Editing a nanobody against a Penicillium RNase III domain-containing protein

A serine on one of the target's helices made a good landmark for this site, because its backbone formed hydrogen bonds with two residues of the starting nanobody. The target was an RNase III domain-containing protein from Penicillium, possibly just one domain of it. All the structures and binding effects that follow were predicted by computer, and none was measured.

The target sequence was: MSTYLSAESIRAIESILNYEFHDKSLLDKAFEAPGATEARGGHQRQALIGDAALKLVLTELGYEGNASTGEITISRDSRVSNENLKRLGESLGLNAYFRLNPSSQGVVPRSMMATTMEAIIGAVYLDSGKDMATTRALVNRLGI

The starting nanobody was: EVQLVESGGGLVQAGGSLRLSCVASGIIFNDGFTAWYRQPPGNERDWVATILGDILLYADSVKGRFTVSRDNAKNTLYLQMNSLEPEDTATYYCWDQANIIWGQGTLVTVSS

This is the structural model for those sequences.
């Protein structure tokens, strides 16, 4: 059955992220494409949270570095782009853990990796008790 | 000035081996996130292998054939490529996360 990541896979992912989940189901959900199970949306809701948290982290970094609002916006937009998140997530081997829609016949949606990266960030944010220091450490670990 | 310089590419027959090197200057490779990518002719740049601290990660297409390593004394990242296939033909690039920098690339051509 492909409903849940194995314990071995969870340990591998946690090592990559340098973060140990209290609630492993949050990590498991992060790799679930829309339509992969009968549950609607897969990783999308966690990704929405992760997108907000990621943007806050990057905005804070720019603010702390005394960058102008224009500089912050440009840098942040580049770093959160689907292209950048996809490249980074692939180079961390995270594509190996996708749970795809069976009807896709193994075809990975164009946005799958970027959304997964955001969903992972959302998962850590939630699991850590909404701790931004932990979230920032993860963003740095992911190379963003 | 921070630079990554790849070398070791060339022409090799299918089944052969090559070792690529990536020498860093202006930075020191450490427990950070470094990687090899490749760009086949007319295609996008694809991930090949990563060193992240003690973790070694490989794309499925190269697992068992390629090995990534780092020599701290020489400040050099290596990619050992064995059992080469024509599909491995590409320009190979080294990448460093800490400095967000690419090398210039080294061409590997695998003939059948």
């Amino acid at each position: 059955m492909s409903t849940y990541l194995s314990a071995e896979s969870i340990r591998a992912i946690e090592s990559i992220l340098n973060y140990e989940f209290h609630d492993k189901s949050l990590l498991d959900k992060a790799f679930e494409a829309p339509g992969a199970t009968e549950a609607r949306g897969g990783h999308q809701r966690q990704a929405l949270i992760g997108d907000a948290a990621l943007k806050l982290v990057l905005t804070e970094l720019g603010y702390e570095g005394n960058a102008s609002t224009g500089e912050i916006t440009i840098s942040r937009d580049s770093r959160v782009s689907n292209e950048n998140l996809k490249r980074l997530g692939e180079s961390l081997g995270l594509n190996a853990y996708f749970r795809l829609n069976p009807s896709s016949q193994g075809v990975v949606p164009r946005s799958m990796m970027a959304t997964t990266m955001e969903a992972i960030i959302g998962a850590v944010y939630l699991d850590s008790g909404k701790d931004m220091a932990t979230t920032r450490a993860l963003v740095n670990r992911l190379g963003i | 000035e921070v630079q990554l310089v790849e070398s070791g590419g060339g022409l090799v027959q299918a089944g052969g081996s090559l070792r690529l090197s990536c020498v860093a200057s202006g930075i020191i490779f450490n427990d950070g996130f470094t990687a090899w990518y490749r760009q086949p002719p007319g295609n996008e740049r694809d991930w090949v292998a990563t060193i992240l601290g003690d973790i070694l990660l490989y794309a499925d297409s190269v697992k068992g054939r390629f090995t990534v390593s780092r020599d701290n004394a020489k400040n050099t990242l290596y990619l050992q490529m064995n059992s080469l296939e024509p599909e491995d033909t590409a320009t190979y690039y080294c990448w460093d996360q800490a400095n967000i920098i690419w090398g210039q690339g080294t061409l590997v051509t695998v003939s059948s």

With each chain numbered sequentially, and no antibody scheme applied, that serine was S91. Its partners on the binder were framework W47 and CDR2 T50. The binder's F33 lay against target L88, S91, L92 and L142, while framework Y37 and W102, with CDR3 W95, gathered around target R87. Each round edited the best binder so far, which we will call the baseline.

Round 1 tried T50S in CDR2, at the threonine bonded to the backbone of target S91. Predicted affinity fell sharply, and the baseline stood. The variant had no reliable pose. Serine keeps the hydroxyl but lacks the methyl group, which may have helped orient the bond in this version of the binder.

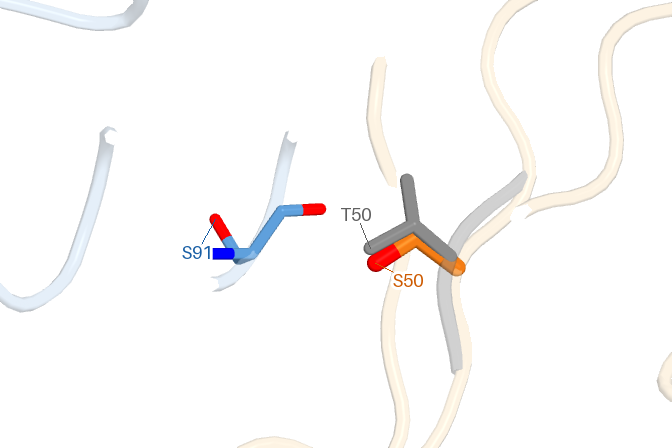
Binder edit T50S is overlaid on the baseline pose, with the old side chain in gray, the new one in orange and target S91 in blue. These views use one predicted model apiece and draw its polar contacts as dashes; the discussion ignores those that don't recur across predictions.

Round 2 made L57R in CDR2, where leucine touched target I16 and L92. The edit was predicted to be very harmful and was dropped. No convincing complex emerged, plausibly because a long, charged side chain suited those two hydrophobic residues poorly.

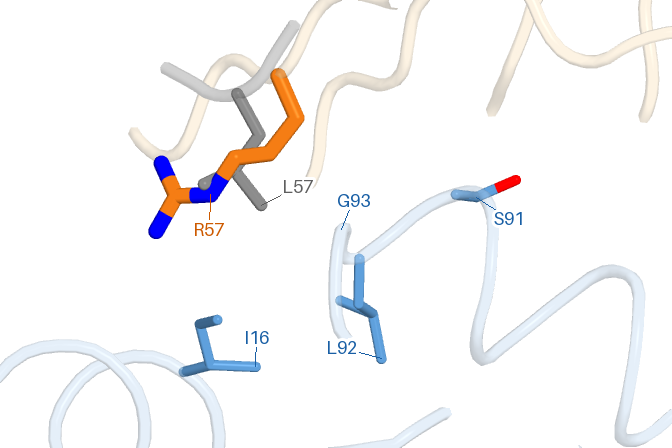
Binder edit L57R is shown with target I16, S91, L92 and G93.

Round 3 combined T34N/L57I/A98R. Binder L57 rested on target I16 and L92, while T34 in CDR1 and A98 in CDR3 had no lasting contact. Computed binding went up, and all three edits entered the baseline. I57 kept both partners, and N34 and R98 made no steady contact. Binder F33 exchanged target S91 for G143, Y37 bonded to the side chain of target R87 instead of its backbone, and W47 lost its bond to target S91. The interface seemed to have settled differently, but no single edit could be credited.

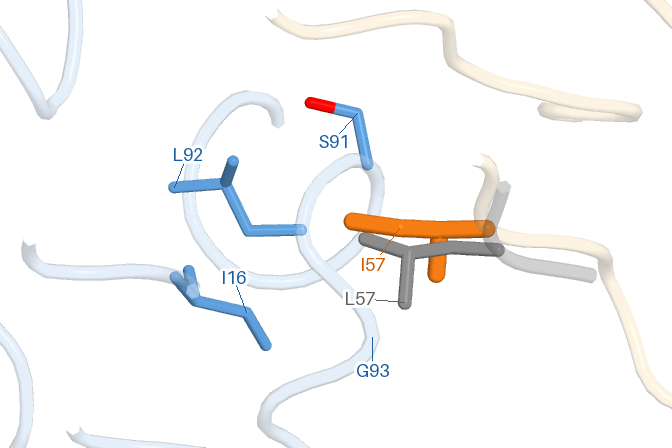
Binder edit L57I is shown with target I16, S91, L92 and G93.

Round 4 tested F33W in CDR1, where phenylalanine met target L88, L92, L142 and G143. The variant was far inferior by the score and was set aside. Tryptophan reached the same residues, but binder Y37 lost its hydrogen bond to target R87. Perhaps the larger ring crowded the leucine patch and nudged the binder out of position.

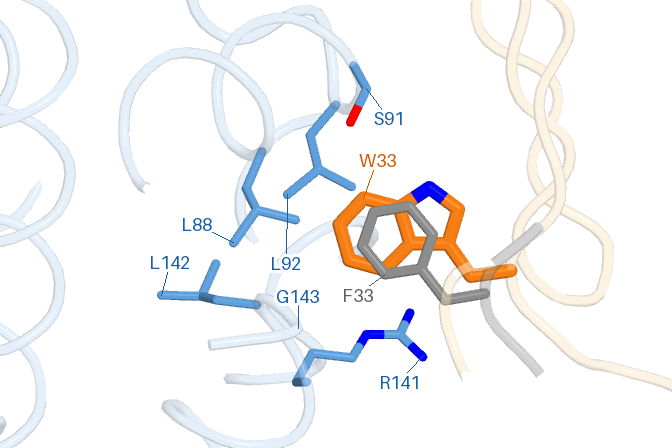
Binder edit F33W appears among target L88, L92, L142 and G143.

Round 5 brought I55T/I57L/Q97Y. In CDR2, I55 touched target S15, and I57 touched target I16 and L92. In CDR3, Q97 lay against target L88 and G143, bonding to R87 and the G143 backbone. Computed binding went down steeply, so nothing was kept. The pose was uncertain. Since leucine had served at binder position 57 before, suspicion fell more on the polar threonine or the bulky tyrosine.

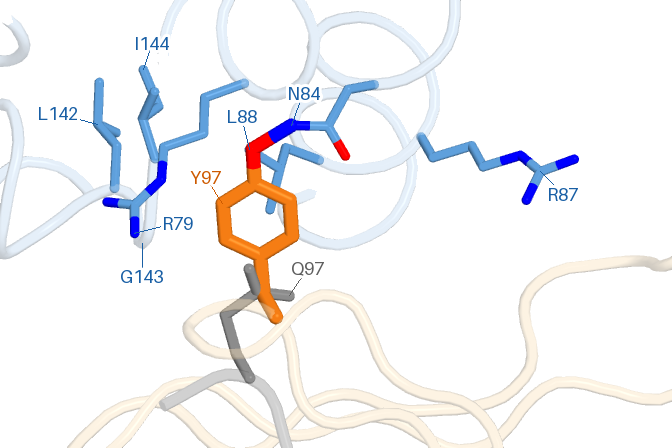
Binder edit Q97Y appears near target N84, R87, L88 and G143.

Round 6 made F33V/L52Y/Q97W. Binder F33 covered the target's leucine patch, L52 in CDR2 leaned on target R141, and Q97 bonded to target R87 and G143. Together the edits were predicted to be very harmful, and the baseline stayed. The binder could not be placed with confidence. Two large new rings and the loss of glutamine's amide were possible causes, which this round could not separate from the smaller valine.

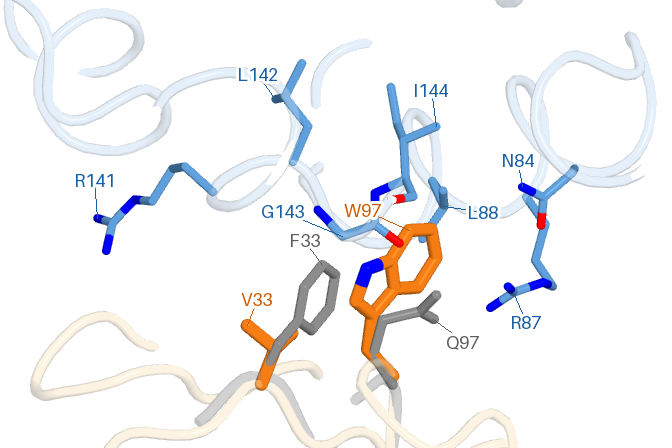
Binder edits Q97W and F33V are overlaid on the baseline pose near target R87, L88, L142 and G143.

Round 7 took L52Y alone, replacing the leucine against target R141. Predicted affinity fell a long way, and the edit was discarded. Again there was no dependable pose. Tyrosine was thus enough to do damage by itself, perhaps because its ring and hydroxyl needed more room than was available.

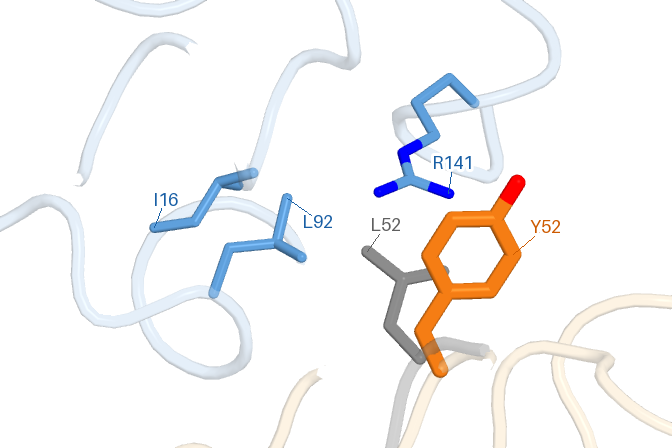
Binder edit L52Y is overlaid on the baseline pose beside target I16, L92 and R141.

Round 8 changed CDR2 with T50N/L52F/I57V. On the target, the threonine had bonded to the S91 backbone, the leucine had touched R141, and the isoleucine had touched I16 and L92. By the score this variant was far inferior, and it was not kept. Its placement was unresolved. Asparagine might have missed the backbone bond while the other edits disturbed the packing.

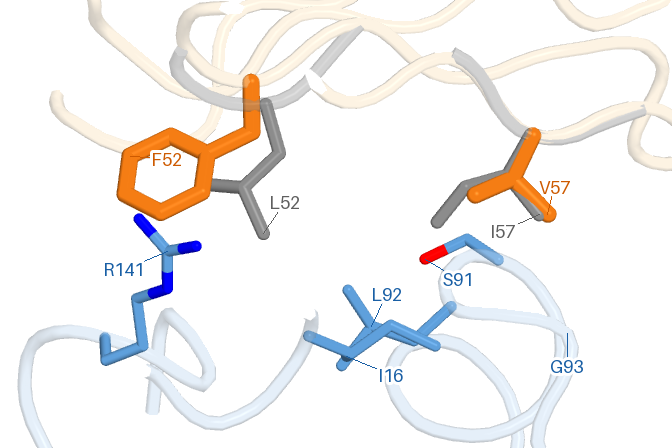
Binder edits I57V and L52F are overlaid on the baseline pose with target I16, S91, L92 and R141.

Round 9 tried L52D, putting an acid where leucine met target R141. Computed binding dropped sharply, and leucine stayed. A salt bridge was conceivable, but no trustworthy pose formed. Arginine also has a hydrocarbon stem, and with target I16 and L92 nearby, this spot probably favored nonpolar packing.

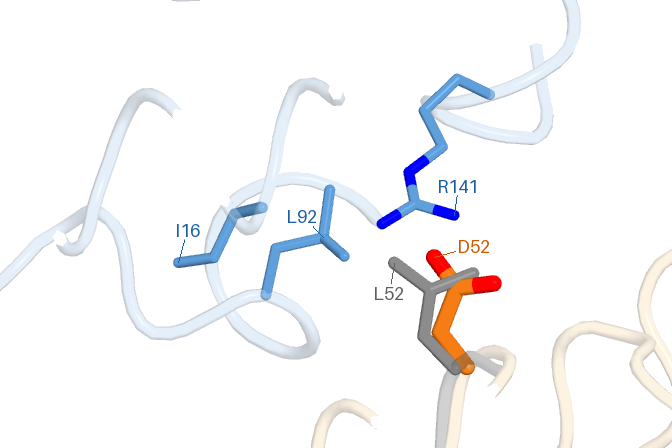
Binder edit L52D is overlaid on the baseline pose near target I16, L92 and R141.

Round 10 made L52I, exchanging the leucine on target R141 for its isomer. This was predicted to be strongly harmful and was rejected. Isoleucine still touched R141, so the contacts did not explain the loss.

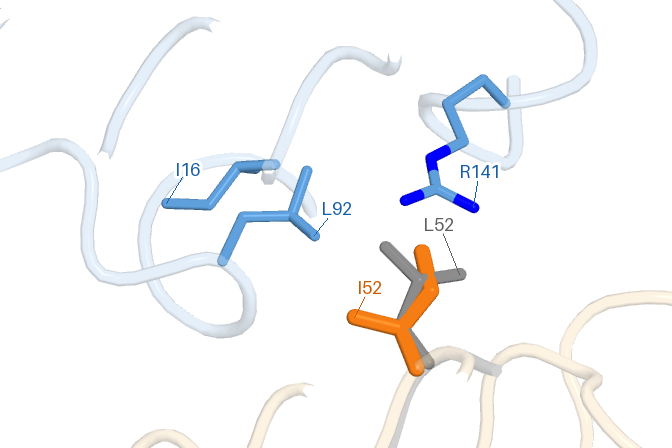
Binder edit L52I is shown with target I16, L92 and R141.

Round 11 tested I55V in CDR2, where isoleucine rested on target S15. Predicted affinity rose, and V55 joined the baseline. Valine kept that contact. Binder W47 regained its bond to the target S91 backbone and touched G93, while binder Y37 let go of target R87. Removing one carbon may have let the binder sit more closely against the end of the helix carrying S91.

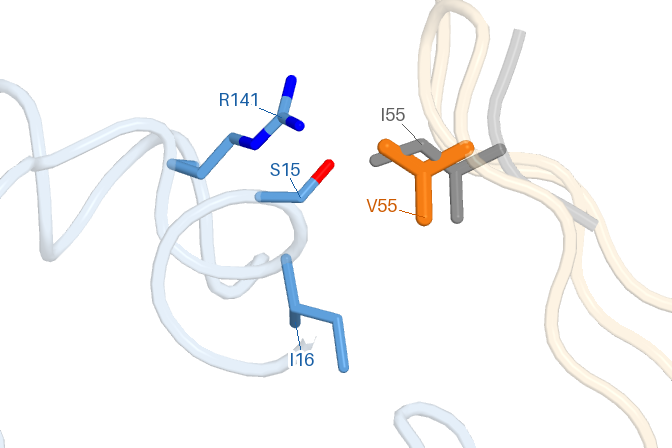
Binder edit I55V is shown with target S15, I16 and R141.

Round 12 made F33L, at the ring lying on target L88, L92, L142 and G143. The variant was superior by the score and became the baseline. Leucine retained only L92, but CDR3 gained hydrogen bonds. Binder Q97 switched from target R87 to N84, the backbone of binder R98 bonded to target R79, and R98 also reached the backbone of target N140. A smaller hydrophobic residue apparently gave CDR3 room to engage, which fitted the earlier result with tryptophan.

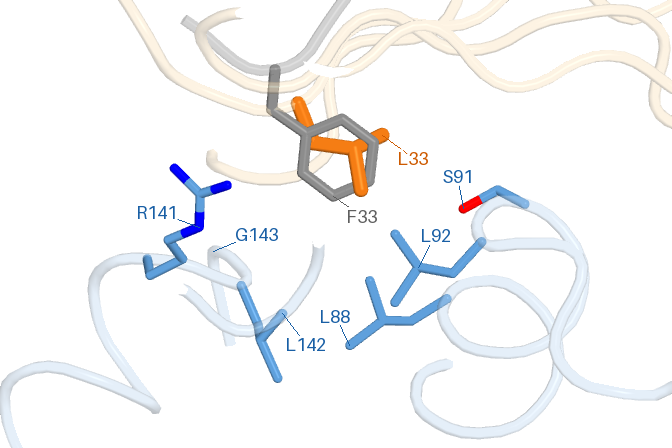
Binder edit F33L appears among target L88, L92, L142 and G143.

Round 13 combined T50S/I57V/I100H. Binder T50 bonded to the target S91 backbone, I57 met target I16 and L92, and I100 in CDR3 touched target R79. The set was predicted to be harmless but no real help, so the baseline remained. S50 and V57 preserved the old contacts, and H100 touched and bonded to target N84. Binder Y37 gained a bond to target S91, while R98 lost its hold on target R79 and G143. Gains and losses may have cancelled. Serine's cost in round 1 evidently depended on the surrounding sequence.

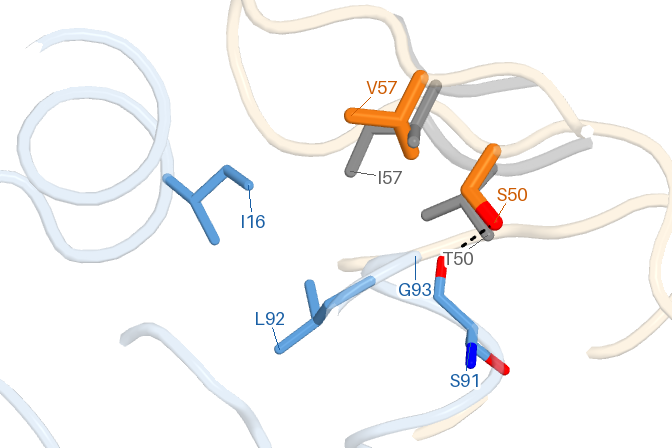
Binder edits I57V and T50S are shown with target I16, S91, L92 and G93.

Round 14 tried L52V, shortening the side chain against target R141. Predicted affinity was essentially unchanged, and leucine was retained. Valine still reached R141, which seemed sufficient. Why it was tolerated when isoleucine was not remained unclear, although the baseline had changed in between.

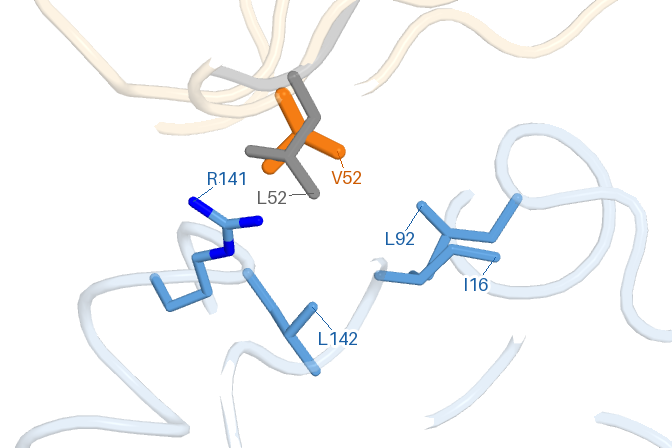
Binder edit L52V appears beside target I16, L92, R141 and L142.

Round 15 made L52F at that same contact with target R141. Computed binding went down, and the edit was dropped. The ring spread across target I16, L92, R141 and L142, so touching more residues brought no benefit. Its bulk may have strained the fit.

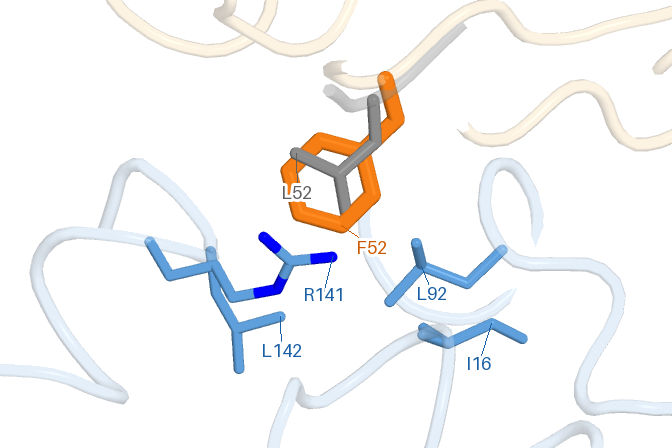
Binder edit L52F appears beside target I16, L92, R141 and L142.

Round 16 brought L52I/V55P/Q97D. Binder L52 touched target R141, and V55 now rested on target I16. Binder Q97 lay against target L88 and G143, bonding to N84 and the G143 backbone. Predicted affinity fell steeply, leaving the baseline in place. No clear pose was found. Isoleucine had been costly before, proline could have distorted CDR2, and aspartate lacked glutamine's reach and side-chain hydrogen bond donor.

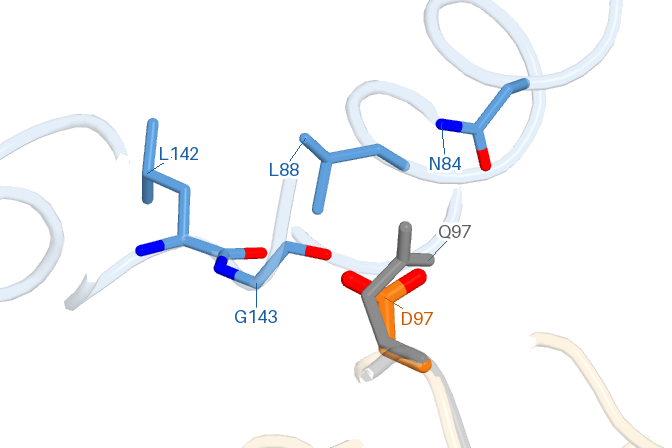
Binder edit Q97D is overlaid on the baseline pose with target N84, L88, L142 and G143.

Round 17 tested L52T/I57P/Q97M. On the target, the leucine had met R141, the isoleucine had met I16 and L92, and the glutamine had bonded to N84 and G143. The variant was far inferior by the score and was discarded. It had no reliable placement. Methionine could not replace the amide's bonds, and threonine or proline may have upset CDR2, but the blame could not be divided.

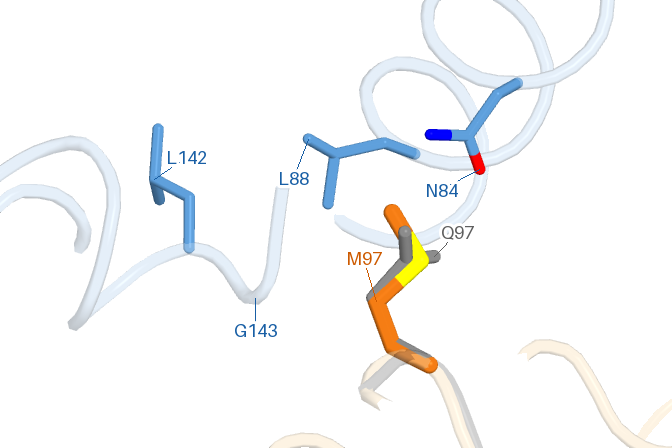
Binder edit Q97M is overlaid on the baseline pose with target N84, L88, L142 and G143.

The best design was therefore the baseline from round 12, carrying F33L/T34N/I55V/L57I/A98R. Its predicted affinity was far above that of the start, and its interface was modelled with confidence.

Its sequence was: EVQLVESGGGLVQAGGSLRLSCVASGIIFNDGLNAWYRQPPGNERDWVATILGDVLIYADSVKGRFTVSRDNAKNTLYLQMNSLEPEDTATYYCWDQRNIIWGQGTLVTVSS

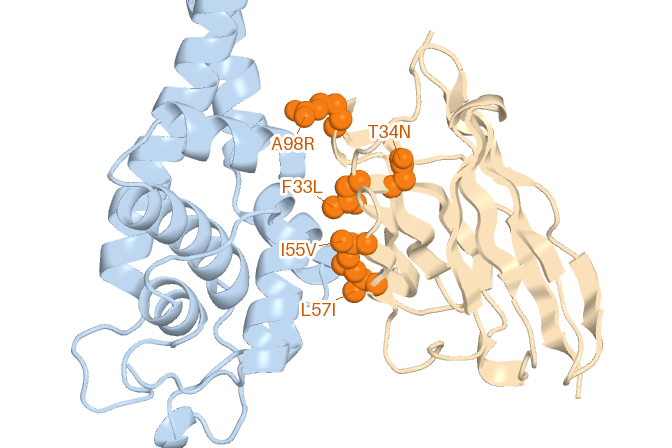
The whole final complex shows the target in pale blue and the binder in pale orange, with side chains that differ from the start as orange spheres.

So what did this target want from a binder? The predictions favored modestly sized aliphatic side chains on its hydrophobic surface: binder L33 on target L92, V55 on target I16, I57 on both, and leucine or valine at position 52 against target R141. Binder W47 and T50 held the target S91 backbone, with threonine the safer choice at 50. Binder W95 and W102 lay against target R87, though none of these tryptophans was ever edited.

In CDR3 the predictions favored long polar side chains, with Q97 bonding to target N84 and G143, and R98 bonding to target N140 and, through its own backbone, R79. Every replacement of Q97 fared badly, although always alongside other edits. The predictions argued against tryptophan at binder position 33, against aromatic rings, aspartate or isoleucine at 52, against arginine at 57 and, less certainly, against proline in CDR2. On this surface, trimming a hydrophobic side chain could raise computed binding, while swapping in a larger ring lowered it.